A tryptophan on one of the target's helices was the landmark of this site, with a phenylalanine about one turn away. The target was a CdiI immunity protein domain-containing protein from Actinoplanes, or possibly one domain of it, and the binder was an 87-residue miniprotein. All structures and binding effects described here were predicted by computation, and none was measured.

Target sequence: MDGRPAVERVADALLAALPDFDYVYSNNIEAYDRFSPGLFFWEVVQATVRSYLGDQDEPDWRSTLDFMESAVRSGSQDERKAVGFHFLWNLPNRGDPGHDLVGELGPELTRILTRMQHGQPVD

Starting binder sequence: MSSLEPFANEPAEYKVLAQLKELVDQYRNGKISAEELVRKANEALEKYGLDDYEVEVEEDKYGRLAVVIKEKESGEIVYAQYLVPRR

The binder's first helix lay against the target's Trp89 and Phe85. Its strands and their connecting loop covered a second patch, formed by the target's Glu30 to Asp33, Leu39, Trp42 and Glu43. All mutations were made in the binder, and the starting design served as the first lead.

The first round made Y14I in the first helix. Tyr14 had rested against the target's Phe85, Trp89, Met116, Gly119 and Gln120, and had hydrogen-bonded to the Gln120 backbone. Binding was predicted to hold, and the lead was unchanged. The isoleucine touched only the target's Gly119, Gln120 and Pro121, which suggested that the tyrosine's ring and hydrogen bond were dispensable.

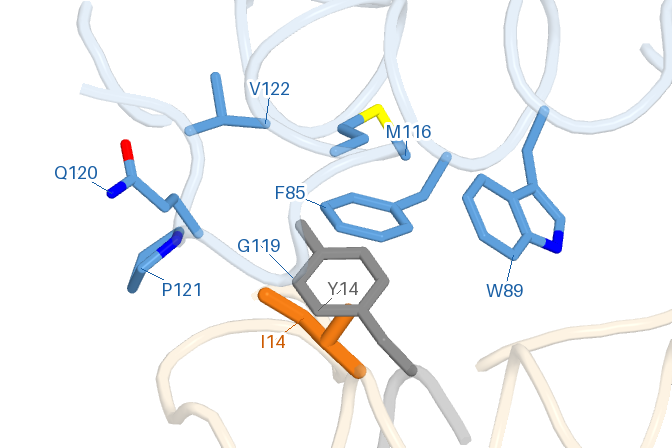
Y14I among the target's Phe85, Trp89, Met116 and Gly119 to Val122, with the old side chain gray, the new one orange and target residues blue. Only one of the repeated predictions is pictured each time, with dashes for its possible hydrogen bonds; the text counts only contacts that most of the models share.

Next came D60E, in the first strand, with K61M in the following loop. Asp60 had lain against the target's Ala31 and Tyr32, while Lys61 had contacted Ala31, hydrogen-bonded to the Glu30 backbone and formed a salt bridge with Asp33. The pair was a large predicted loss for binding. Glu60 kept its neighbors, but Met61 held only the links to Ala31. Removing a positive charge from between acidic target residues was a plausible cause, though the two mutations were not separated.

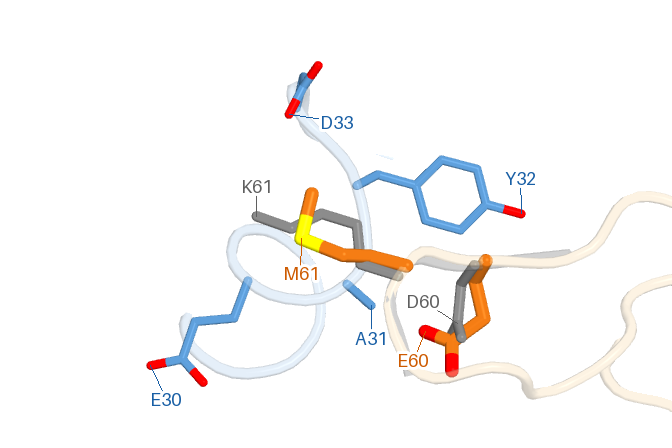
D60E and K61M beside the target's Glu30, Ala31, Tyr32 and Asp33.

The third round combined Y62A and Y79W. Tyr62, in the same loop, had covered the target's Glu30 and Ala31 and hydrogen-bonded to Glu30. Tyr79, in the third strand, had touched the target's Trp89 and hydrogen-bonded to Asn90. Predicted recognition of the target was far poorer than in the current lead. Ala62 made no lasting contact, and Trp79 only grazed the target's Phe85 and Asn90. Both hydrogen bonds were gone, and either loss could have mattered.

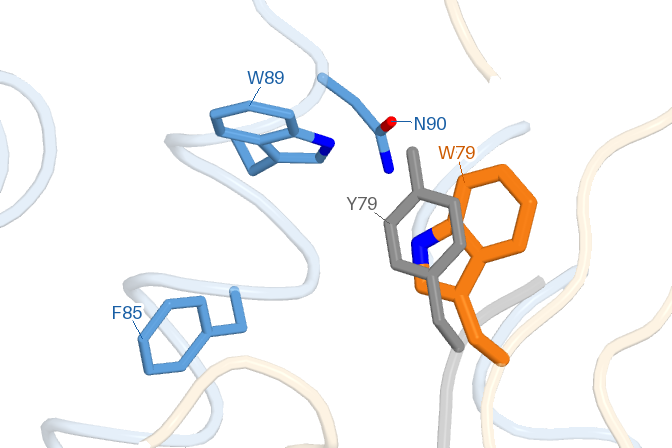
Y79W near the target's Phe85, Trp89 and Asn90.

S3P and E13V altered the N-terminal loop and the first helix, at residues that had no consistent contact with the target. In the model, they seemed to favor complex formation, and this variant became the current lead. Pro3 stayed clear of the target, whereas Val13 met its Phe85. A nonpolar side chain probably suited that ring better than a carboxylate, but the proline may also have contributed. Nearby, the binder's Pro6 lost its contacts, and Tyr14 gave up its hydrogen bond while reaching the target's Pro121.

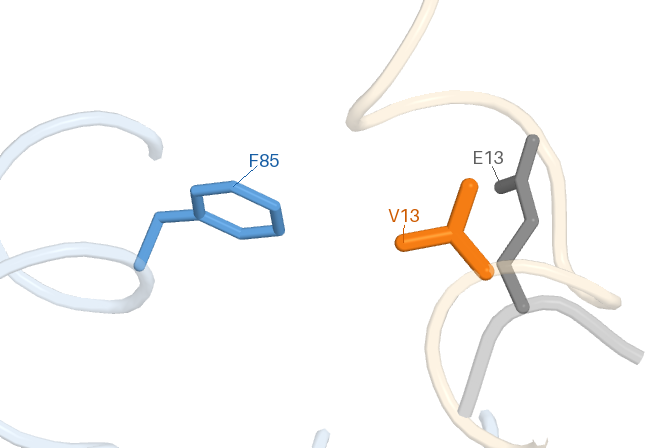
E13V next to the target's Phe85.

L17K replaced a first-helix leucine that had lain against both Phe85 and Trp89 of the target. Affinity was estimated to be far lower than that of the current lead. The binder shifted, and the lysine hydrogen-bonded to the target's backbone at Trp89 and Leu91, touching Trp89 but no longer Phe85. The new bonds apparently could not compensate for placing a charge in a hydrophobic contact.

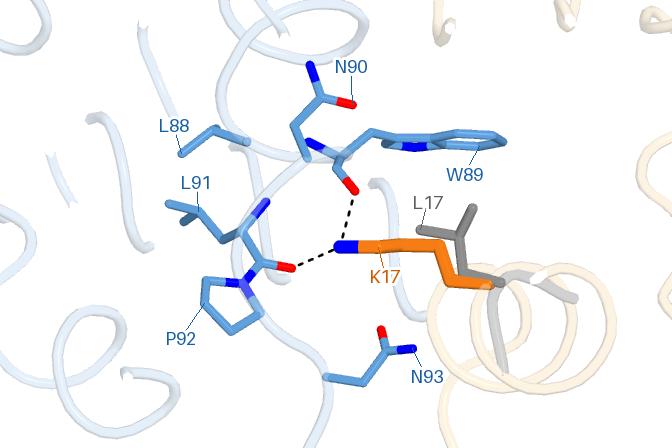
L17K near the target's Leu88 to Asn93, with the old binder laid onto the new pose.

F7V and A80G followed. Phe7, in the N-terminal loop, had leaned on the target's Phe85, and Ala80, in the third strand, on its Leu39. Predicted binding worsened sharply. The pose moved, Val7 lost touch with the target, and Gly80 merely brushed its Gly38, Leu39 and Trp42. Both mutations removed nonpolar surface, and glycine may also have loosened the strand.

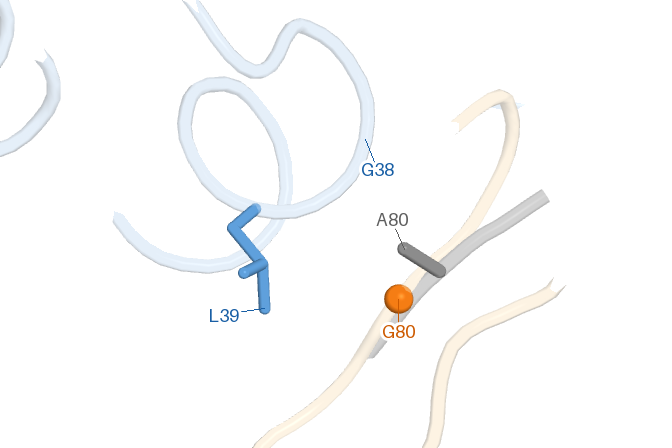
A80G beside the target's Gly38 and Leu39.

The seventh round paired L17F with E58I. Leu17 had spanned the target's Phe85 and Trp89, while Glu58, in the first strand, had hardly reached its Tyr32. Together they were a large computed loss for binding. Phe17 retained Trp89 alone, and Ile58 made only glancing contact with the target's Leu39. The rigid ring may have fitted less well than leucine, but this round could not apportion the blame.

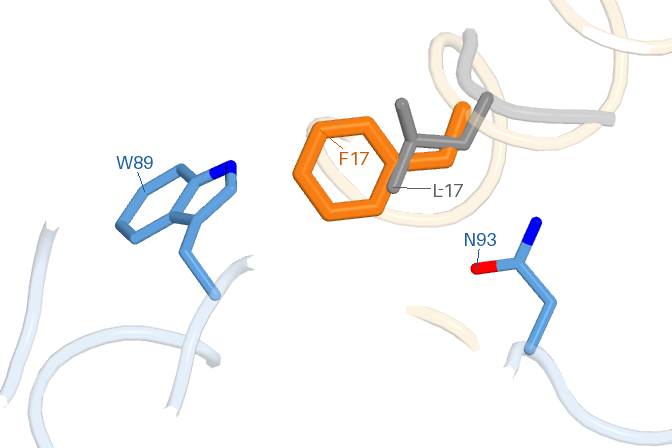
L17F near the target's Trp89 and Asn93, with the old binder laid onto the new pose.

F7P changed only the loop phenylalanine that had rested on the target's Phe85. In this variant, modelled recognition was poorer than in the current lead. The proline made no stable contact, and the binder's Ala8 also left Phe85. The aromatic pairing had probably helped hold this loop against the target.

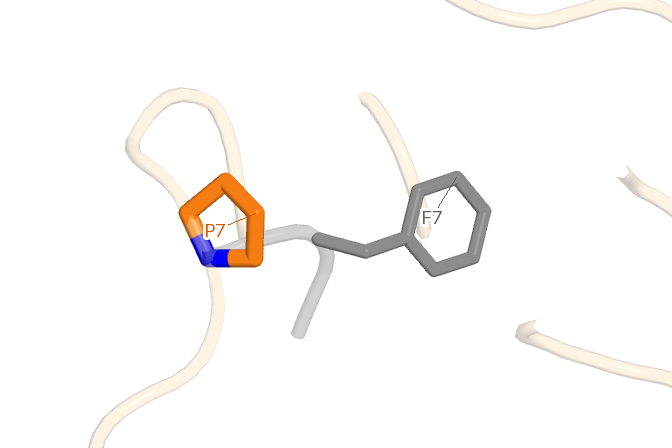
F7P, with the old binder laid onto the new pose and no target residue close enough to be drawn.

A8L and A18M enlarged two alanines. Ala8, in the N-terminal loop, had touched the target's Phe85, and Ala18, in the first helix, had just skimmed its Trp89. The pair was predicted to disfavor complex formation. Leu8 reached the target's Lys81 as well as Phe85, and Met18 settled on Trp89, but the binder's Phe7 lost its hold on Phe85. The added bulk may have displaced a more useful contact.

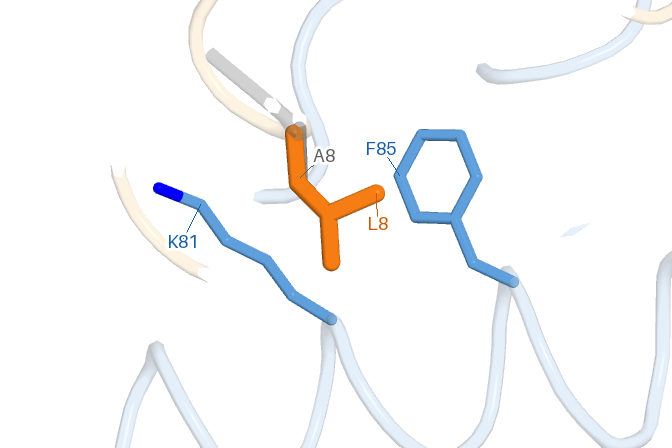
A8L beside the target's Lys81 and Phe85.

L17F was then tried alone, again replacing the leucine that bridged the target's Phe85 and Trp89. Its affinity was estimated to be lower than that of the current lead. Phe17 touched both rings and formed a backbone hydrogen bond to Trp89, yet the binder's Ala8 came off Phe85 and its Lys21 stopped lying against Trp89. The larger side chain seemed to crowd its neighbors. The drop was smaller than in the seventh round, suggesting that E58I had added to that loss.

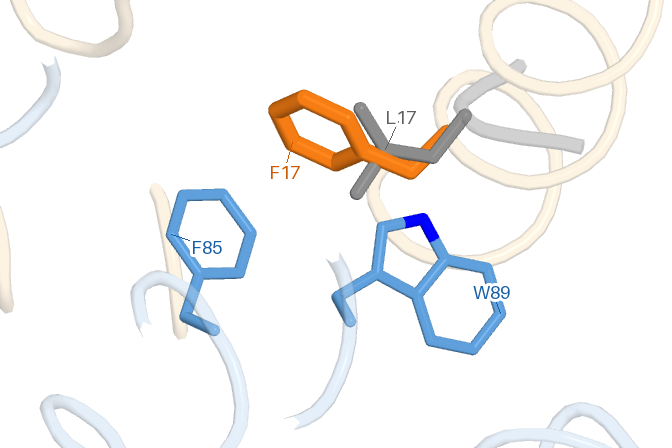
L17F against the target's Phe85 and Trp89.

Y79R replaced the third-strand tyrosine, which in the current lead touched the target's Phe85 and hydrogen-bonded to Asn90. Binding was expected to worsen. The arginine preserved the bond to Asn90 and added one to the Phe85 backbone, but no longer lay against that residue. Hydrogen bonding alone was apparently insufficient here, and tyrosine's combination of ring and hydroxyl seemed the better fit.

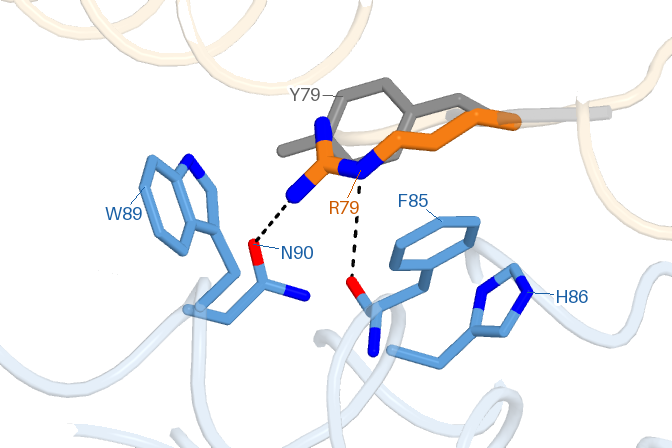
Y79R near the target's Phe85, His86, Trp89 and Asn90.

Y62W came with A66I. Tyr62 had covered the target's Glu30 and Ala31, with a hydrogen bond to Glu30, and Ala66, in the second strand, had touched its Leu39. The combination was a predicted loss for binding. Trp62 extended to the target's Asn27 but lacked the hydrogen bond. Ile66 reached the target's Tyr32 as well as Leu39, while the binder's Asp60 lost Tyr32. Crowding in the sheet or the altered loop could have been responsible.

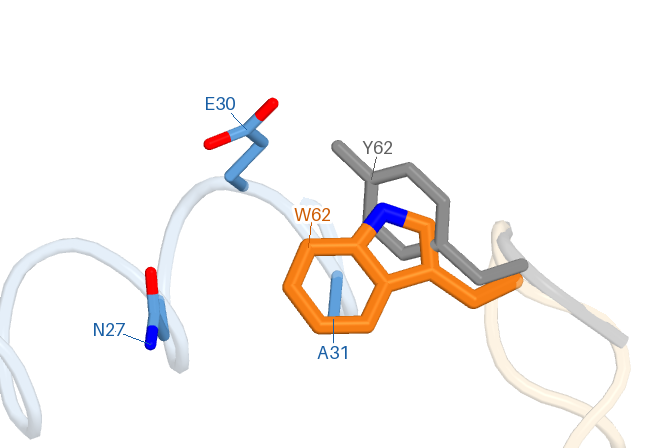
Y62W beside the target's Asn27, Glu30 and Ala31.

P85G removed a proline in the binder's C-terminal loop that had touched the target's Trp42. Computed recognition was about equal to that of the current lead, which was retained. The glycine made no persistent contact, but the binder's Val84 moved onto Trp42, perhaps making up the difference.

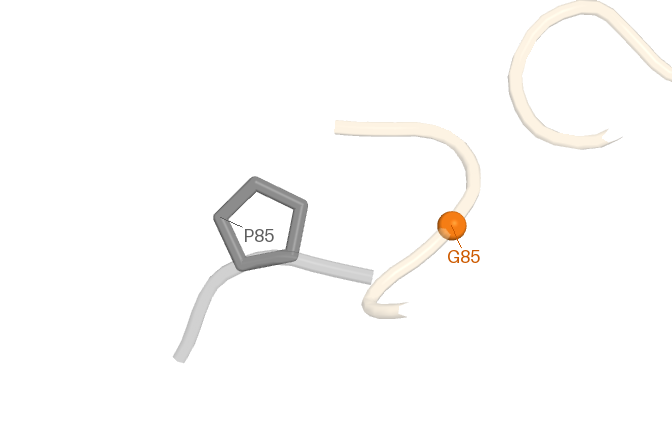
P85G, with the old binder laid onto the new pose and no target residue near enough to be drawn.

The next round made K21L and D60N. Lys21, in the first helix, had lain along the target's Trp89 and hydrogen-bonded to its backbone and to Asn93, while Asp60 had touched the target's Ala31 and Tyr32. In the prediction, the pair strongly disfavored complex formation. Asn60 kept both contacts, whereas Leu21 kept none. This pointed to the lysine, whose long chain and polar tip could do two jobs at once, although the lost charge at position 60 could not be excluded.

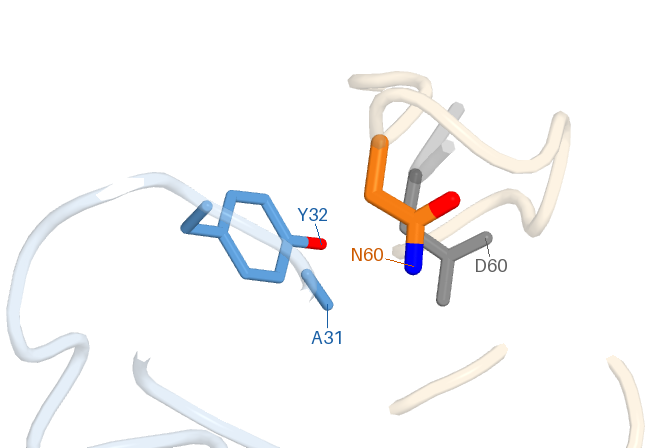
D60N beside the target's Ala31 and Tyr32.

F7M and A66F changed residues that had rested on the target's Phe85 and Leu39, respectively. Affinity was estimated to be far below that of the current lead. Met7 found no regular partner. Phe66 touched the target's Leu39 and Trp42, but the binder's Gln81 lost Trp42 and its Tyr82 lost Leu39. The new ring may have wedged the sheet away, compounding the loss in the loop.

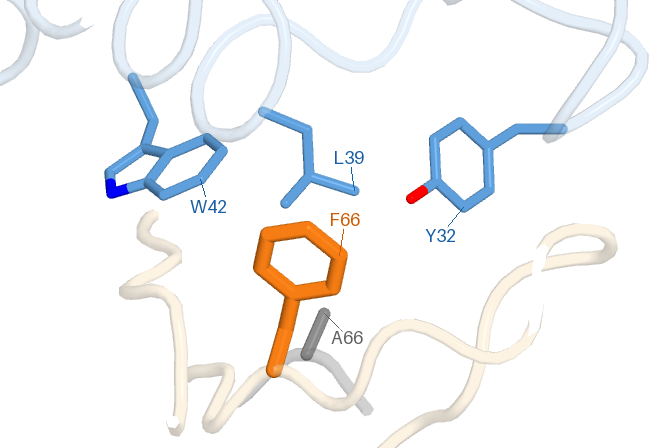
A66F among the target's Tyr32, Leu39 and Trp42.

D60E then returned with A80L. Asp60 had contacted the target's Ala31 and Tyr32, and Ala80 its Leu39. Modelled binding worsened greatly. The binder could not be placed reliably, so there were no new contacts to interpret. Leucine may have been too large for the close approach to Leu39, but D60E had also been present in an earlier large loss.

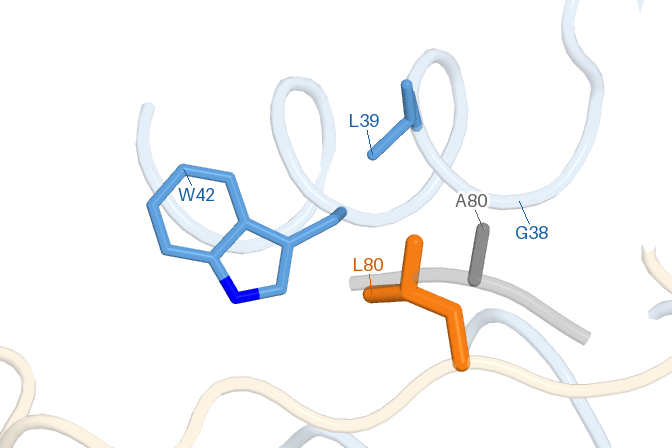
A80L near the target's Gly38, Leu39 and Trp42.

F7Y added a hydroxyl to the loop ring that had lain on the target's Phe85. It was a predicted loss for binding. Tyr7 touched the target's Lys81 instead, and the binder's Ala8 also left Phe85, although its Glu10 gained a salt bridge with Lys81. Every replacement tried at position 7 had lost the Phe85 contact, suggesting a specific preference for phenylalanine.

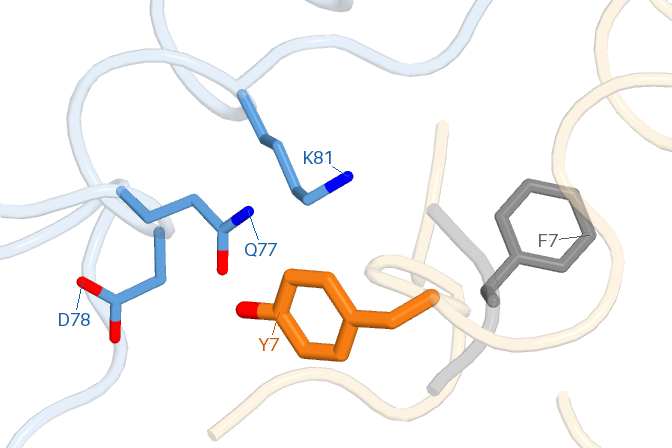
F7Y near the target's Gln77, Asp78 and Lys81.

Y14I was revisited, now with Pro3 and Val13 in place. In this background Tyr14 had touched the target's Phe85, Met116, Gly119 and Pro121, without a hydrogen bond. Predicted recognition improved over the current lead, and the mutation was carried forward. Ile14 nestled against the target's Phe85, Trp89, Met116 and Gly119. The binder's Glu10 gained contact with Phe85 and a salt bridge with Lys81, while its Ala8 and Asn9 lost their contacts. Since the same mutation had been neutral in the first round, the earlier pair had probably repositioned the helix enough for isoleucine to fit this hydrophobic patch.

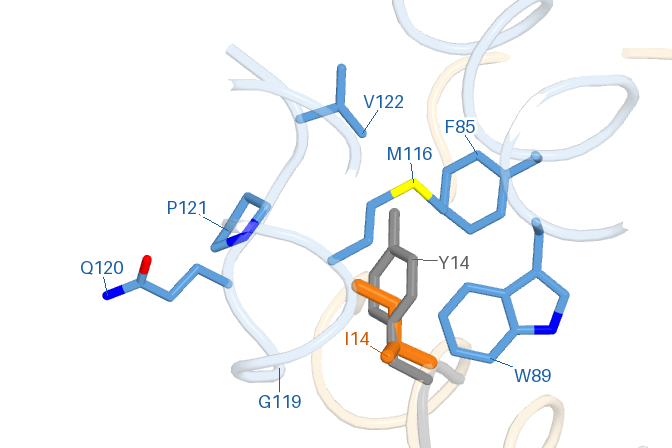
Y14I among the target's Phe85, Trp89, Met116 and Gly119 to Val122.

Y62K and P85K placed lysines in two loops. Tyr62 had covered the target's Glu30 and Ala31 and hydrogen-bonded to Glu30, while the binder's Pro85 had only brushed Trp42 and Gln46. In the model, they seemed to leave complex formation unaffected, and the lead stayed as it was. Lys62 just reached the target's Asn27 and Glu30, and Lys85 had no lasting contact. The contacts did not explain this tolerance, though positive charge near an acidic surface may have compensated.

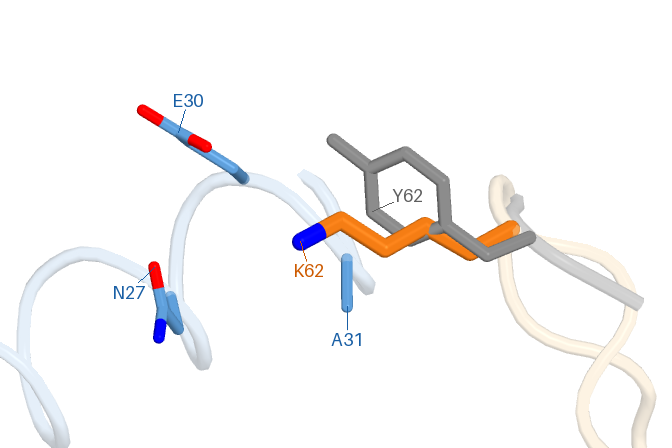
Y62K near the target's Asn27, Glu30 and Ala31.

The best design overall carried S3P, E13V and Y14I. It had a confidently modelled interface and was predicted to bind far better than the starting design.

Final binder sequence: MSPLEPFANEPAVIKVLAQLKELVDQYRNGKISAEELVRKANEALEKYGLDDYEVEVEEDKYGRLAVVIKEKESGEIVYAQYLVPRR

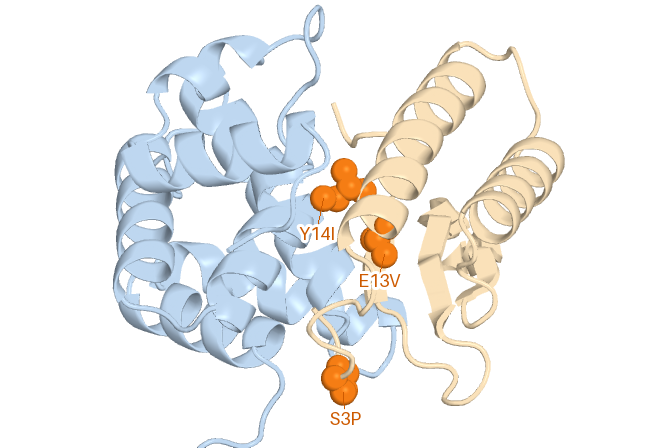
The whole final complex, with the target pale blue, the binder pale orange and the side chains that differ from the start shown as orange spheres.

Taken together, the predictions favored close hydrophobic coverage of the target's Phe85 and Trp89, supplied by the binder's Phe7, Ile14 and Leu17. Valine at binder position 13 belonged to the favored background, though it was never tested alone and made no steady contact in the final model. Polar support came from the binder's Glu10 with the target's Lys81, Lys21 with the Trp89 backbone and Asn93, and Tyr79 with Asn90. On the second patch, the favored designs kept alanines at binder positions 66 and 80 against the target's Leu39, Gln81 and Tyr82 against Trp42, Asp60 against Tyr32, and Lys61 and Arg64 opposite Asp33 and Glu43, although the evidence there came from paired mutations or from contacts alone. Binder position 85 appeared permissive, and Tyr62 replaceable in at least one combination. The predictions argued against lysine or phenylalanine at position 17, against replacing Phe7 or Tyr79, against removing the lysines at 21 and 61, and against adding bulk where small side chains already met the target.